User: Which surface of this DUF2785 domain-containing protein from Streptococcus does the minibinder cover?

Target: MQSQKLNVLQRVLRDKFLLQGLGVPNSNTVLNRSFTALLLALLLEDSNNKSWISEEDQIKIMNQAFSWLIDEPDFRGFDEELGWIHAFAHGADLLTEIVKMKCFSKDDSLKILTIIKRVMITDDILTLNG

Starting binder: SVAELLLRVLSFDDDEDDDDLPVRVFVRDDGDEVHAVLRYRDDGGIAVIRVRIDADGELEVDVEYRRRAPSLLTVLVTNAIVAVIYRYHRLENR

Predicted structure:
């Protein structure tokens, strides 16, 4: 089972699934990025308990997560309650596990809070249009 | 310190303070506690994060929601901030 998790992780990081289709507004690809964020959060949670992800790959997870959250553009996303709410919910789950990594630094803390602040001030992301 | 982290990063600068922002963050350090108050424009929902060091030197963080049903996203973002606060404190005290 460990080798399957590693194969999945390596493919997600190599092909940058978390960033796939990023930058195209009104694209359905945000759901794929959201699922990828959930998957990475689960893998990283497991590794934070069992230490199977290398430091190099942990840094790749963090850098791809930061790039994703900085650039996610999508304001079309409230066609359904589940779409955009899930993207940022899974993003928050992933950030929580990134914070727990042994290689996580004080500078990374500043970066994460800066990203959280940026997400918080992005119009329509934190307000659920009813 | 955690107080400095919150004041420096989460607080809005005077020239960034805009009443139209979807959320406003007010950080107050009164010596005994640091408060970060997140006020959300649309619902008027409020999350209050209180941070203090107890007599044993341990970090204590309390979260209070001043709306009857904060949104799921509000809760998750607030929890991410709390996770950073605890981690920063631990890194500072190595």
């Amino acid at each position: 089972m460990q080798s399957q998790k590693l194969n999945v992780l390596q493919r997600v990081l190599r092909d940058k699934f978390l960033l796939q289709g990023l930058g195209v507004p009104n694209s359905n690809t945000v759901l794929n990025r959201s699922f990828t964020a959930l998957l990475l959060a689960l893998l990283l949670e497991d590794s934070n308990n069992k230490s199977w992800i290398s430091e190099e790959d942990q840094i790749k997870i963090m850098n791809q997560a930061f790039s994703w959250l900085i650039d996610e553009p999508d304001f079309r996303g409230f066609d359904e309650e589940l779409g955009w709410i899930h993207a940022f919910a899974h993003g928050a789950d992933l950030l929580t596990e990134i914070v727990k990594m042994k290689c996580f630094s004080k500078d990374d803390s500043l970066k994460i809070l800066t990203i959280i602040k940026r997400v918080m001030i992005t119009d329509d992301i934190l307000t659920l249009n009813g | 310190s955690v107080a400095e982290l919150l004041l420096r990063v989460l607080s809005f600068d005077d020239d960034e303070d805009d009443d139209d922002l979807p959320v406003r963050v007010f950080v107050r350090d009164d010596g005994d506690e640091v408060h970060a108050v997140l006020r959300y424009r649309d619902d008027g929902g409020i999350a209050v994060i209180r941070v203090r060091i107890d007599a044993d030197g341990e970090l204590e963080v309390d979260v209070e929601y001043r709306r009857r049903a904060p949104s799921l996203l509000t809760v998750l973002v607030t929890n991410a901030i709390v996770a950073v606060i605890y981690r920063y404190h631990r890194l500072e005290n190595r």

Model: It covers a mostly helical face, with a hydrophobic stretch around target Leu113, Ile116 and Met120 bordered by charged residues. All structures and outcomes here are predictions, not measurements. Each candidate is built on and compared with the reference, the best design so far.

User: How does F12Q/V84L fare?

Model: The model finds it far less likely to bind. In the reference, binder loop residue Phe12 rests on target Lys117 and Ile121, while Val84, in the binder's second helix, meets Ser109, Ile112 and Leu113. The candidate has no reliable placement. Lost aromatic contact or crowding by leucine could be responsible.

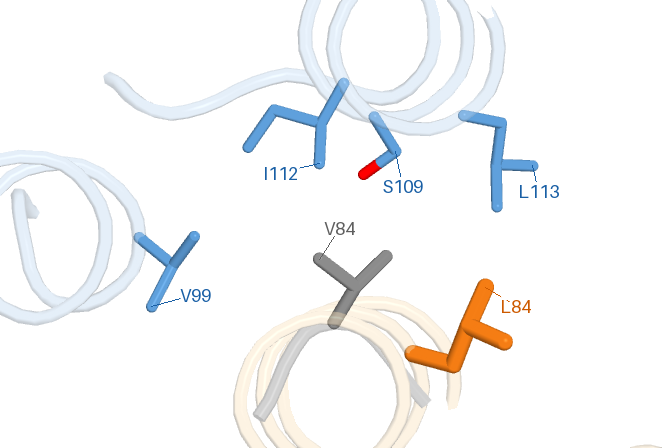
V84L is shown near target Val99, Ser109, Ile112 and Leu113, with the old side chain gray, the new orange and target residues blue. Dashes in these pictures mark polar contacts in a single prediction; only those that persist from model to model count as bonds in the text.

User: What about R87I?

Model: Predicted binding becomes far less likely. From the second helix, binder Arg87 hydrogen-bonds to the target backbone at Val99 and Met101 and lies against Val99 and Phe104. Isoleucine's side chain cannot make those bonds, which may be why no dependable complex emerges.

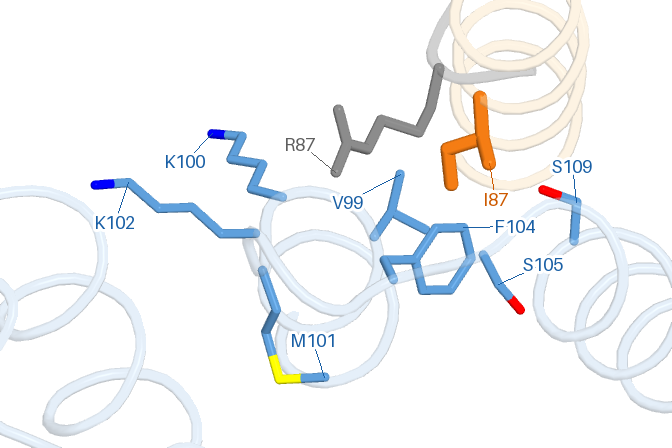
R87I is overlaid on the reference pose, near target Val99, Met101 and Phe104.

User: And E92L?

Model: It is far less likely to bind, by the model. Binder Glu92, late in the second helix, touches target Lys106, and with leucine the docking is uncertain. Losing a negative charge near that lysine may matter.

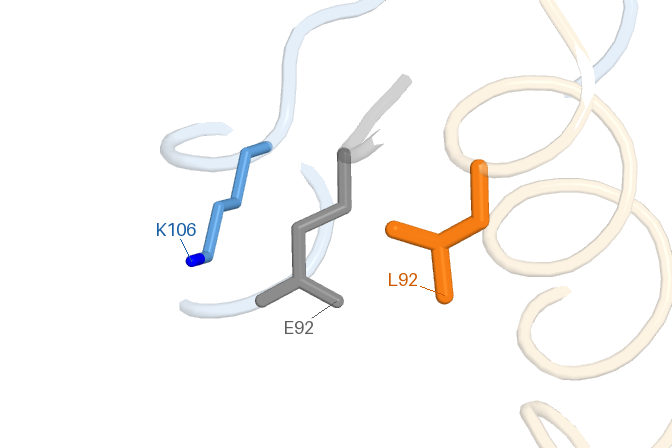
E92L appears beside target Lys106.

User: What does L76F do?

Model: It makes binding much less likely in the model. Leu76, in the binder's second helix, sits against target Ala89. The candidate cannot be placed confidently, perhaps because a rigid ring fits that spot poorly.

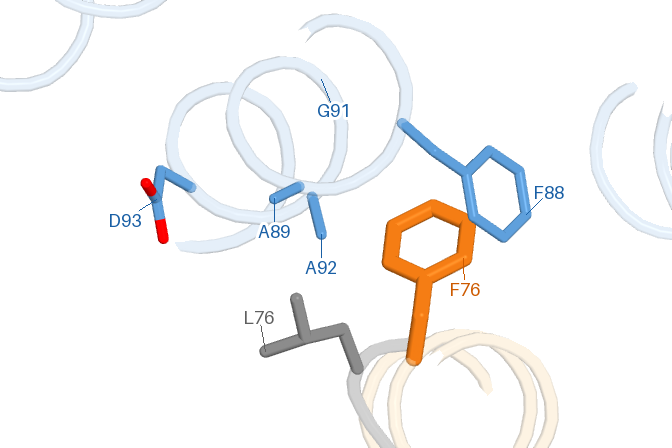
L76F is drawn with target Phe88, Ala89, Ala92 and Asp93.

User: How about E92Q?

Model: The model rates it far less likely to bind. Glutamine has nearly the shape of the glutamate that touches target Lys106, yet gives no trustworthy pose. Both neutral replacements do poorly, suggesting that charge matters, although no salt bridge is predicted there.

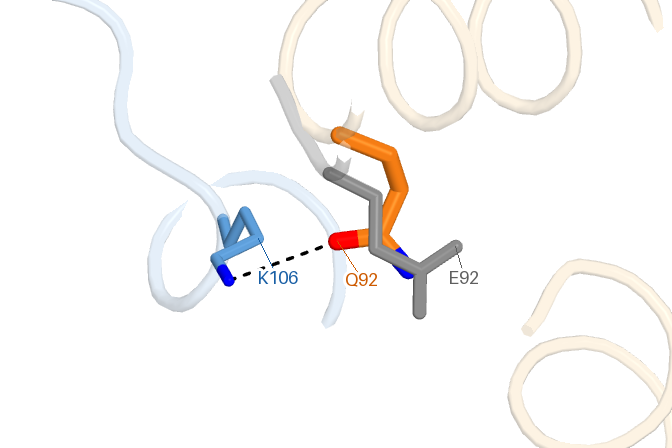
E92Q is shown next to target Lys106.

User: What happens with L10F?

Model: This candidate is far more likely to bind, by the model, and becomes the reference. Leu10, in the binder's first helix, only grazes target Leu113 and Lys117, whereas phenylalanine settles against Lys117. Binder Val9 also gains packing against Lys117, and binder Tyr40 against target Met120. The ring probably fills spare room along the lysine's hydrocarbon stem.

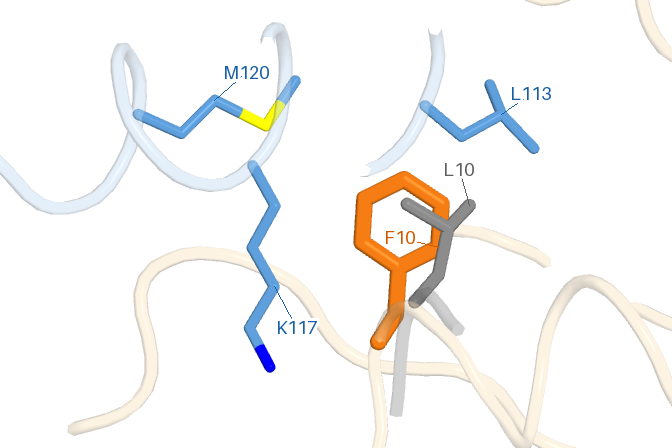
L10F appears with target Leu113, Lys117 and Met120.

User: And D42M?

Model: Binding is predicted to be more likely, so this substitution is carried forward too. Asp42, on the binder's second strand, has no consistent target contact, but methionine reaches Met120 and Asp123. It plausibly extends the hydrophobic contact while removing a negative charge near an acidic patch.

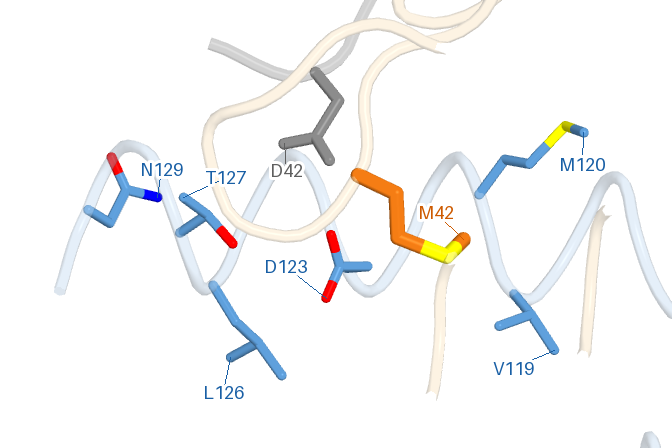
D42M is drawn near target Val119, Met120 and Asp123.

User: How does L91Y compare?

Model: It is about as likely to bind in the model, and the reference stays. Leu91, in the binder's second helix, contacts target Phe104, Ser105 and Lys106. Tyrosine keeps the latter two and hydrogen-bonds to the Phe104 backbone, as binder Arg87 now does. Losses elsewhere, including binder Glu92 against Lys106, may offset those gains.

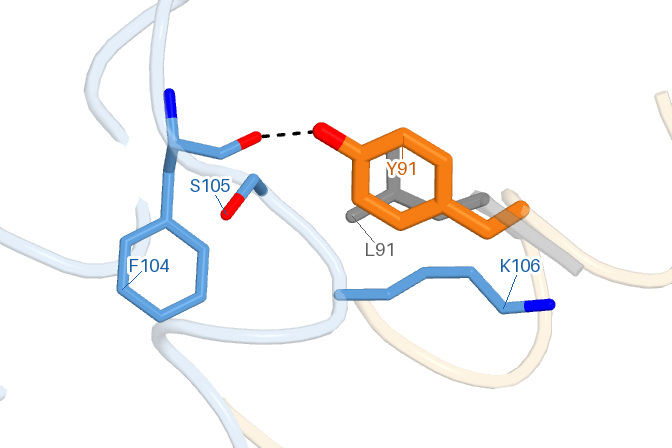
L91Y is shown beside target Phe104, Ser105 and Lys106.

User: What about A83L/V84H?

Model: By the model, the pair is far less likely to bind. In the second helix, binder position 83 shifts from target Val99 to Thr96, while His84 adds Val99 and Phe104 to valine's partners. Elsewhere, binder Pro22 loses target Ile121 and binder Leu73 loses Ala89. Extra bulk or a partly buried polar ring may disturb the fit, but neither substitution is isolated.

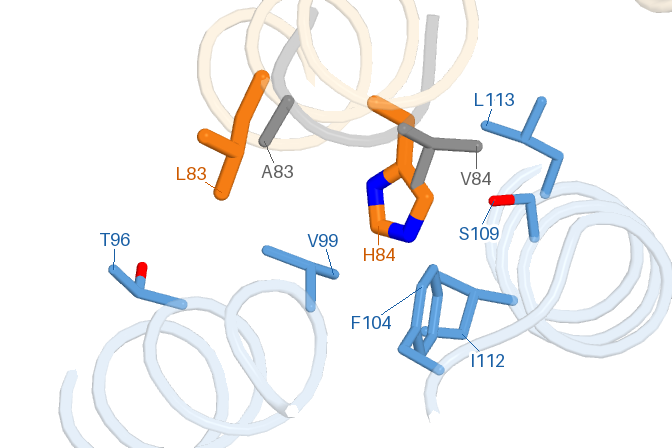
A83L/V84H appears among target Thr96, Val99, Phe104 and Ile112.

User: And L5F/A80G?

Model: That candidate is predicted to be less likely to bind. In the binder's first helix, Phe5 adds target Ser109 to leucine's contacts with Leu110 and Leu113. In the second, Ala80 brushes target Ala92, Thr96 and Ile116, and glycine brushes only Ile116. Binder Val9 also loses its packing against Lys117. Glycine may loosen the helix, or the ring may displace its neighbours.

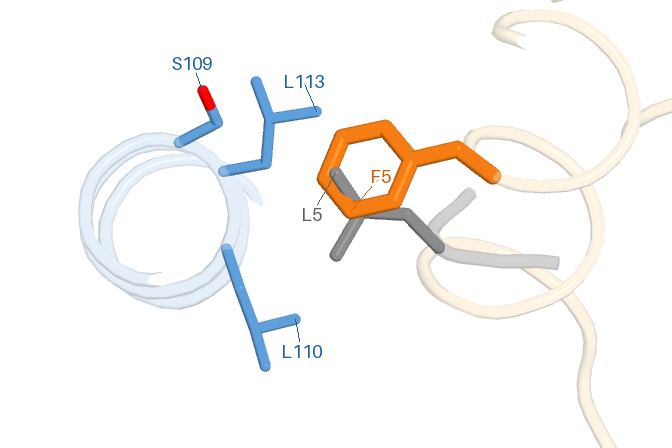
L5F is drawn with target Ser109, Leu110 and Leu113.

User: What does M42L change?

Model: The modelled likelihood of binding hardly moves, so binder Met42 stays. Leucine keeps target Asp123 but loses Met120. This suggests that replacing the original aspartate with something nonpolar matters more than reaching Met120.

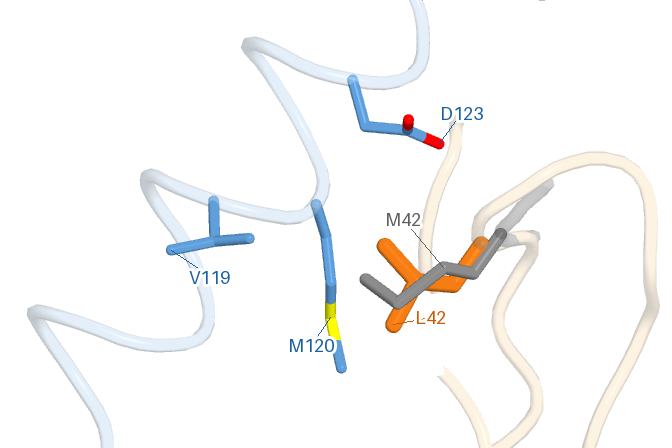
M42L is shown near target Val119, Met120 and Asp123.

User: How does L72Y/L76K fare?

Model: The model makes it more likely to bind, and it becomes the reference. Early in the binder's second helix, Leu72 has no stable partner, whereas tyrosine lies against target His86 and Ala89. Lys76 keeps the contacts leucine has in the preceding reference, target Ala89 and Asp93, and adds a salt bridge to Asp93. The wider coverage, the charge pairing or both could help.

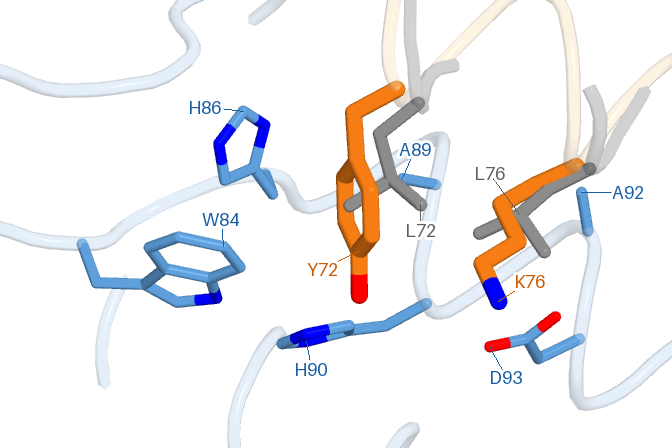
L72Y/L76K appears with target His86, Ala89 and Asp93.

User: What about K76W?

Model: Binding becomes far less likely, according to the model. Tryptophan gives up the salt bridge to target Asp93, instead contacting Phe88, Gly91, Ala92 and Leu95 and hydrogen-bonding to the Phe88 backbone. Binder Pro22, Leu73 and Ala83 each lose a contact. Together with L76F, this suggests that aromatic bulk here upsets the wider fit.

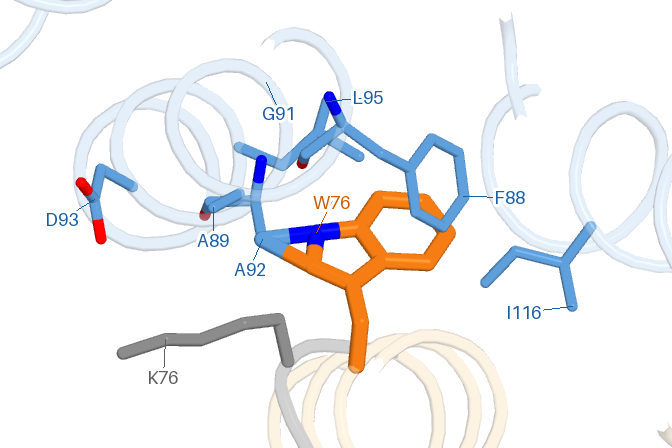
K76W is drawn among target Phe88, Ala92, Asp93 and Leu95.

User: And P22M?

Model: The prediction is that it is much less likely to bind. Binder Pro22 sits in a loop against target Ile121 and Asp124, and methionine leaves the binding arrangement unresolved. Proline's rigidity may hold that loop in shape.

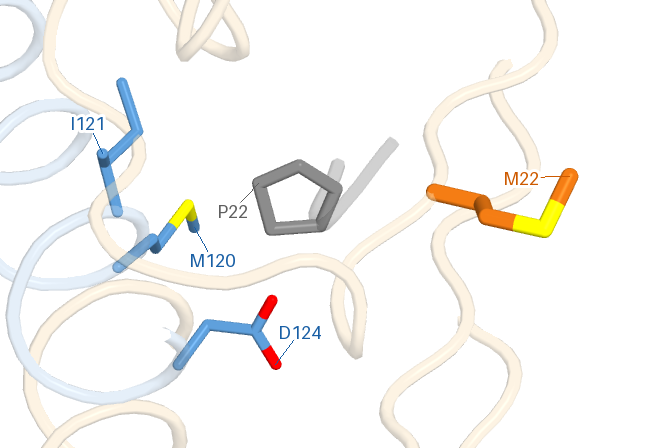
P22M is overlaid on the reference pose, near target Met120, Ile121 and Asp124.

User: What happens with R8L?

Model: It is neither more nor less likely to bind, by the model, and is not kept. Arg8, in the binder's first helix, leans on target Leu110, which leucine only skims. That contact seems dispensable.

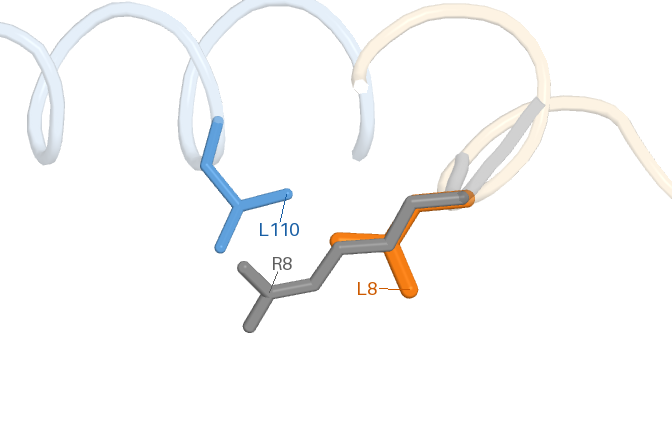
R8L is shown beside target Leu110.

User: How about L91D?

Model: The predicted chance of binding is about the same, leaving the reference in place. Aspartate retains only glancing contact with target Phe104 and Lys106, while binder Arg87 gains a hydrogen bond to the Phe104 backbone. With leucine, tyrosine and aspartate all comparable, position 91 looks tolerant.

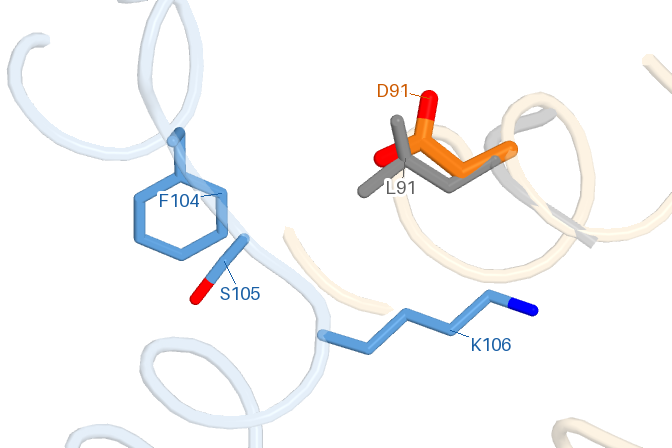
L91D appears near target Phe104, Ser105 and Lys106.

User: What does R41N/V84Y do?

Model: It leaves the design less likely to bind in the model. On the second strand, binder Arg41 forms a salt bridge with target Asp124, whereas asparagine has no lasting contact. Binder Tyr84 keeps valine's partners, adds target Val99 and hydrogen-bonds to Ser109, but binder Leu5, Val9 and Pro22 lose contacts. The missing charge pair or crowding by tyrosine could explain it.

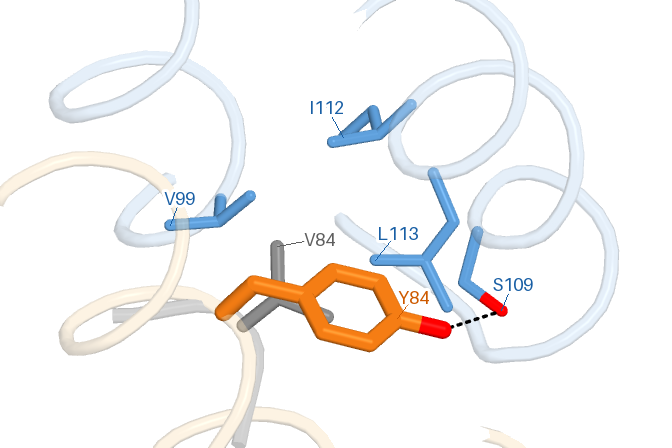
V84Y is drawn with target Val99, Ser109, Ile112 and Leu113.

User: And L6F?

Model: The model finds it about equally likely to bind, so the reference stands. In the binder's first helix, phenylalanine turns leucine's faint touch on target Leu113 into a fuller contact. The contacts do not explain why this brings no gain.

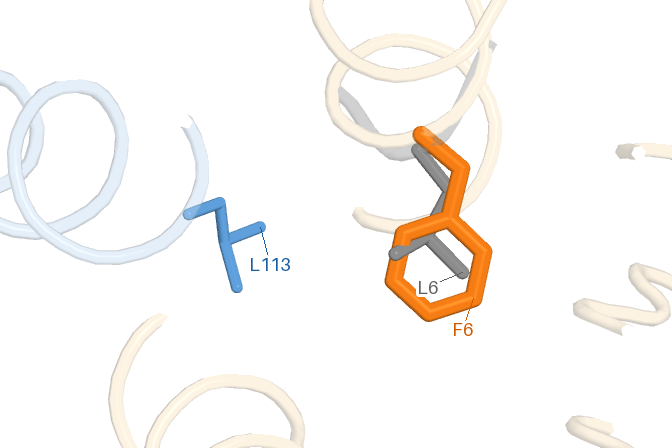
L6F is shown next to target Leu113.

User: Which design is best overall?

Model: The one carrying L10F/D42M/L72Y/L76K, which the model finds far more likely to bind than the start, with a confidently predicted interface.

Final binder: SVAELLLRVFSFDDDEDDDDLPVRVFVRDDGDEVHAVLRYRMDGGIAVIRVRIDADGELEVDVEYRRRAPSYLTVKVTNAIVAVIYRYHRLENR

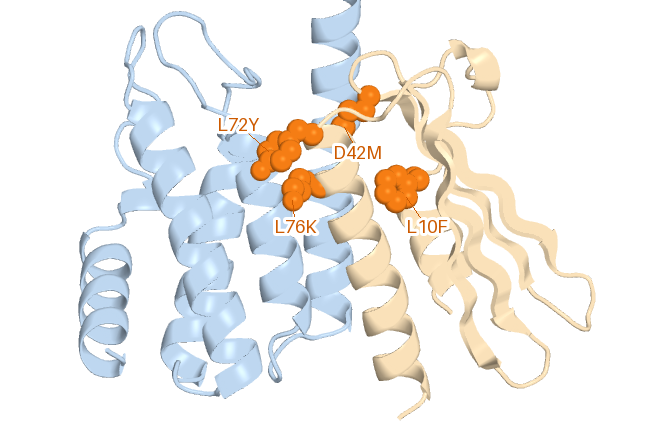
The whole final complex shows the target in pale blue and the binder in pale orange, with side chains changed from the start as orange spheres.

User: What does this target want from a binder?

Model: The predictions favor hydrophobic cover along target Leu113, Lys117, Met120 and Ile121. On the binder, that means an aromatic Phe10 beside Val9 and Phe12, a rigid Pro22, and methionine or leucine at 42. Around this, they favor binder Arg87 bonding to the target backbone, Glu92 near target Lys106, and Tyr72 with Lys76, supported as a pair, at target His86, Ala89 and Asp93. Binder positions 6, 8 and 91 tolerate the replacements tried.

They disfavor aromatic rings at binder position 76, neutral residues at 92, and loss of Pro22 or Arg87. Enlarging Val84 also looks best avoided, though each such candidate carries a second substitution.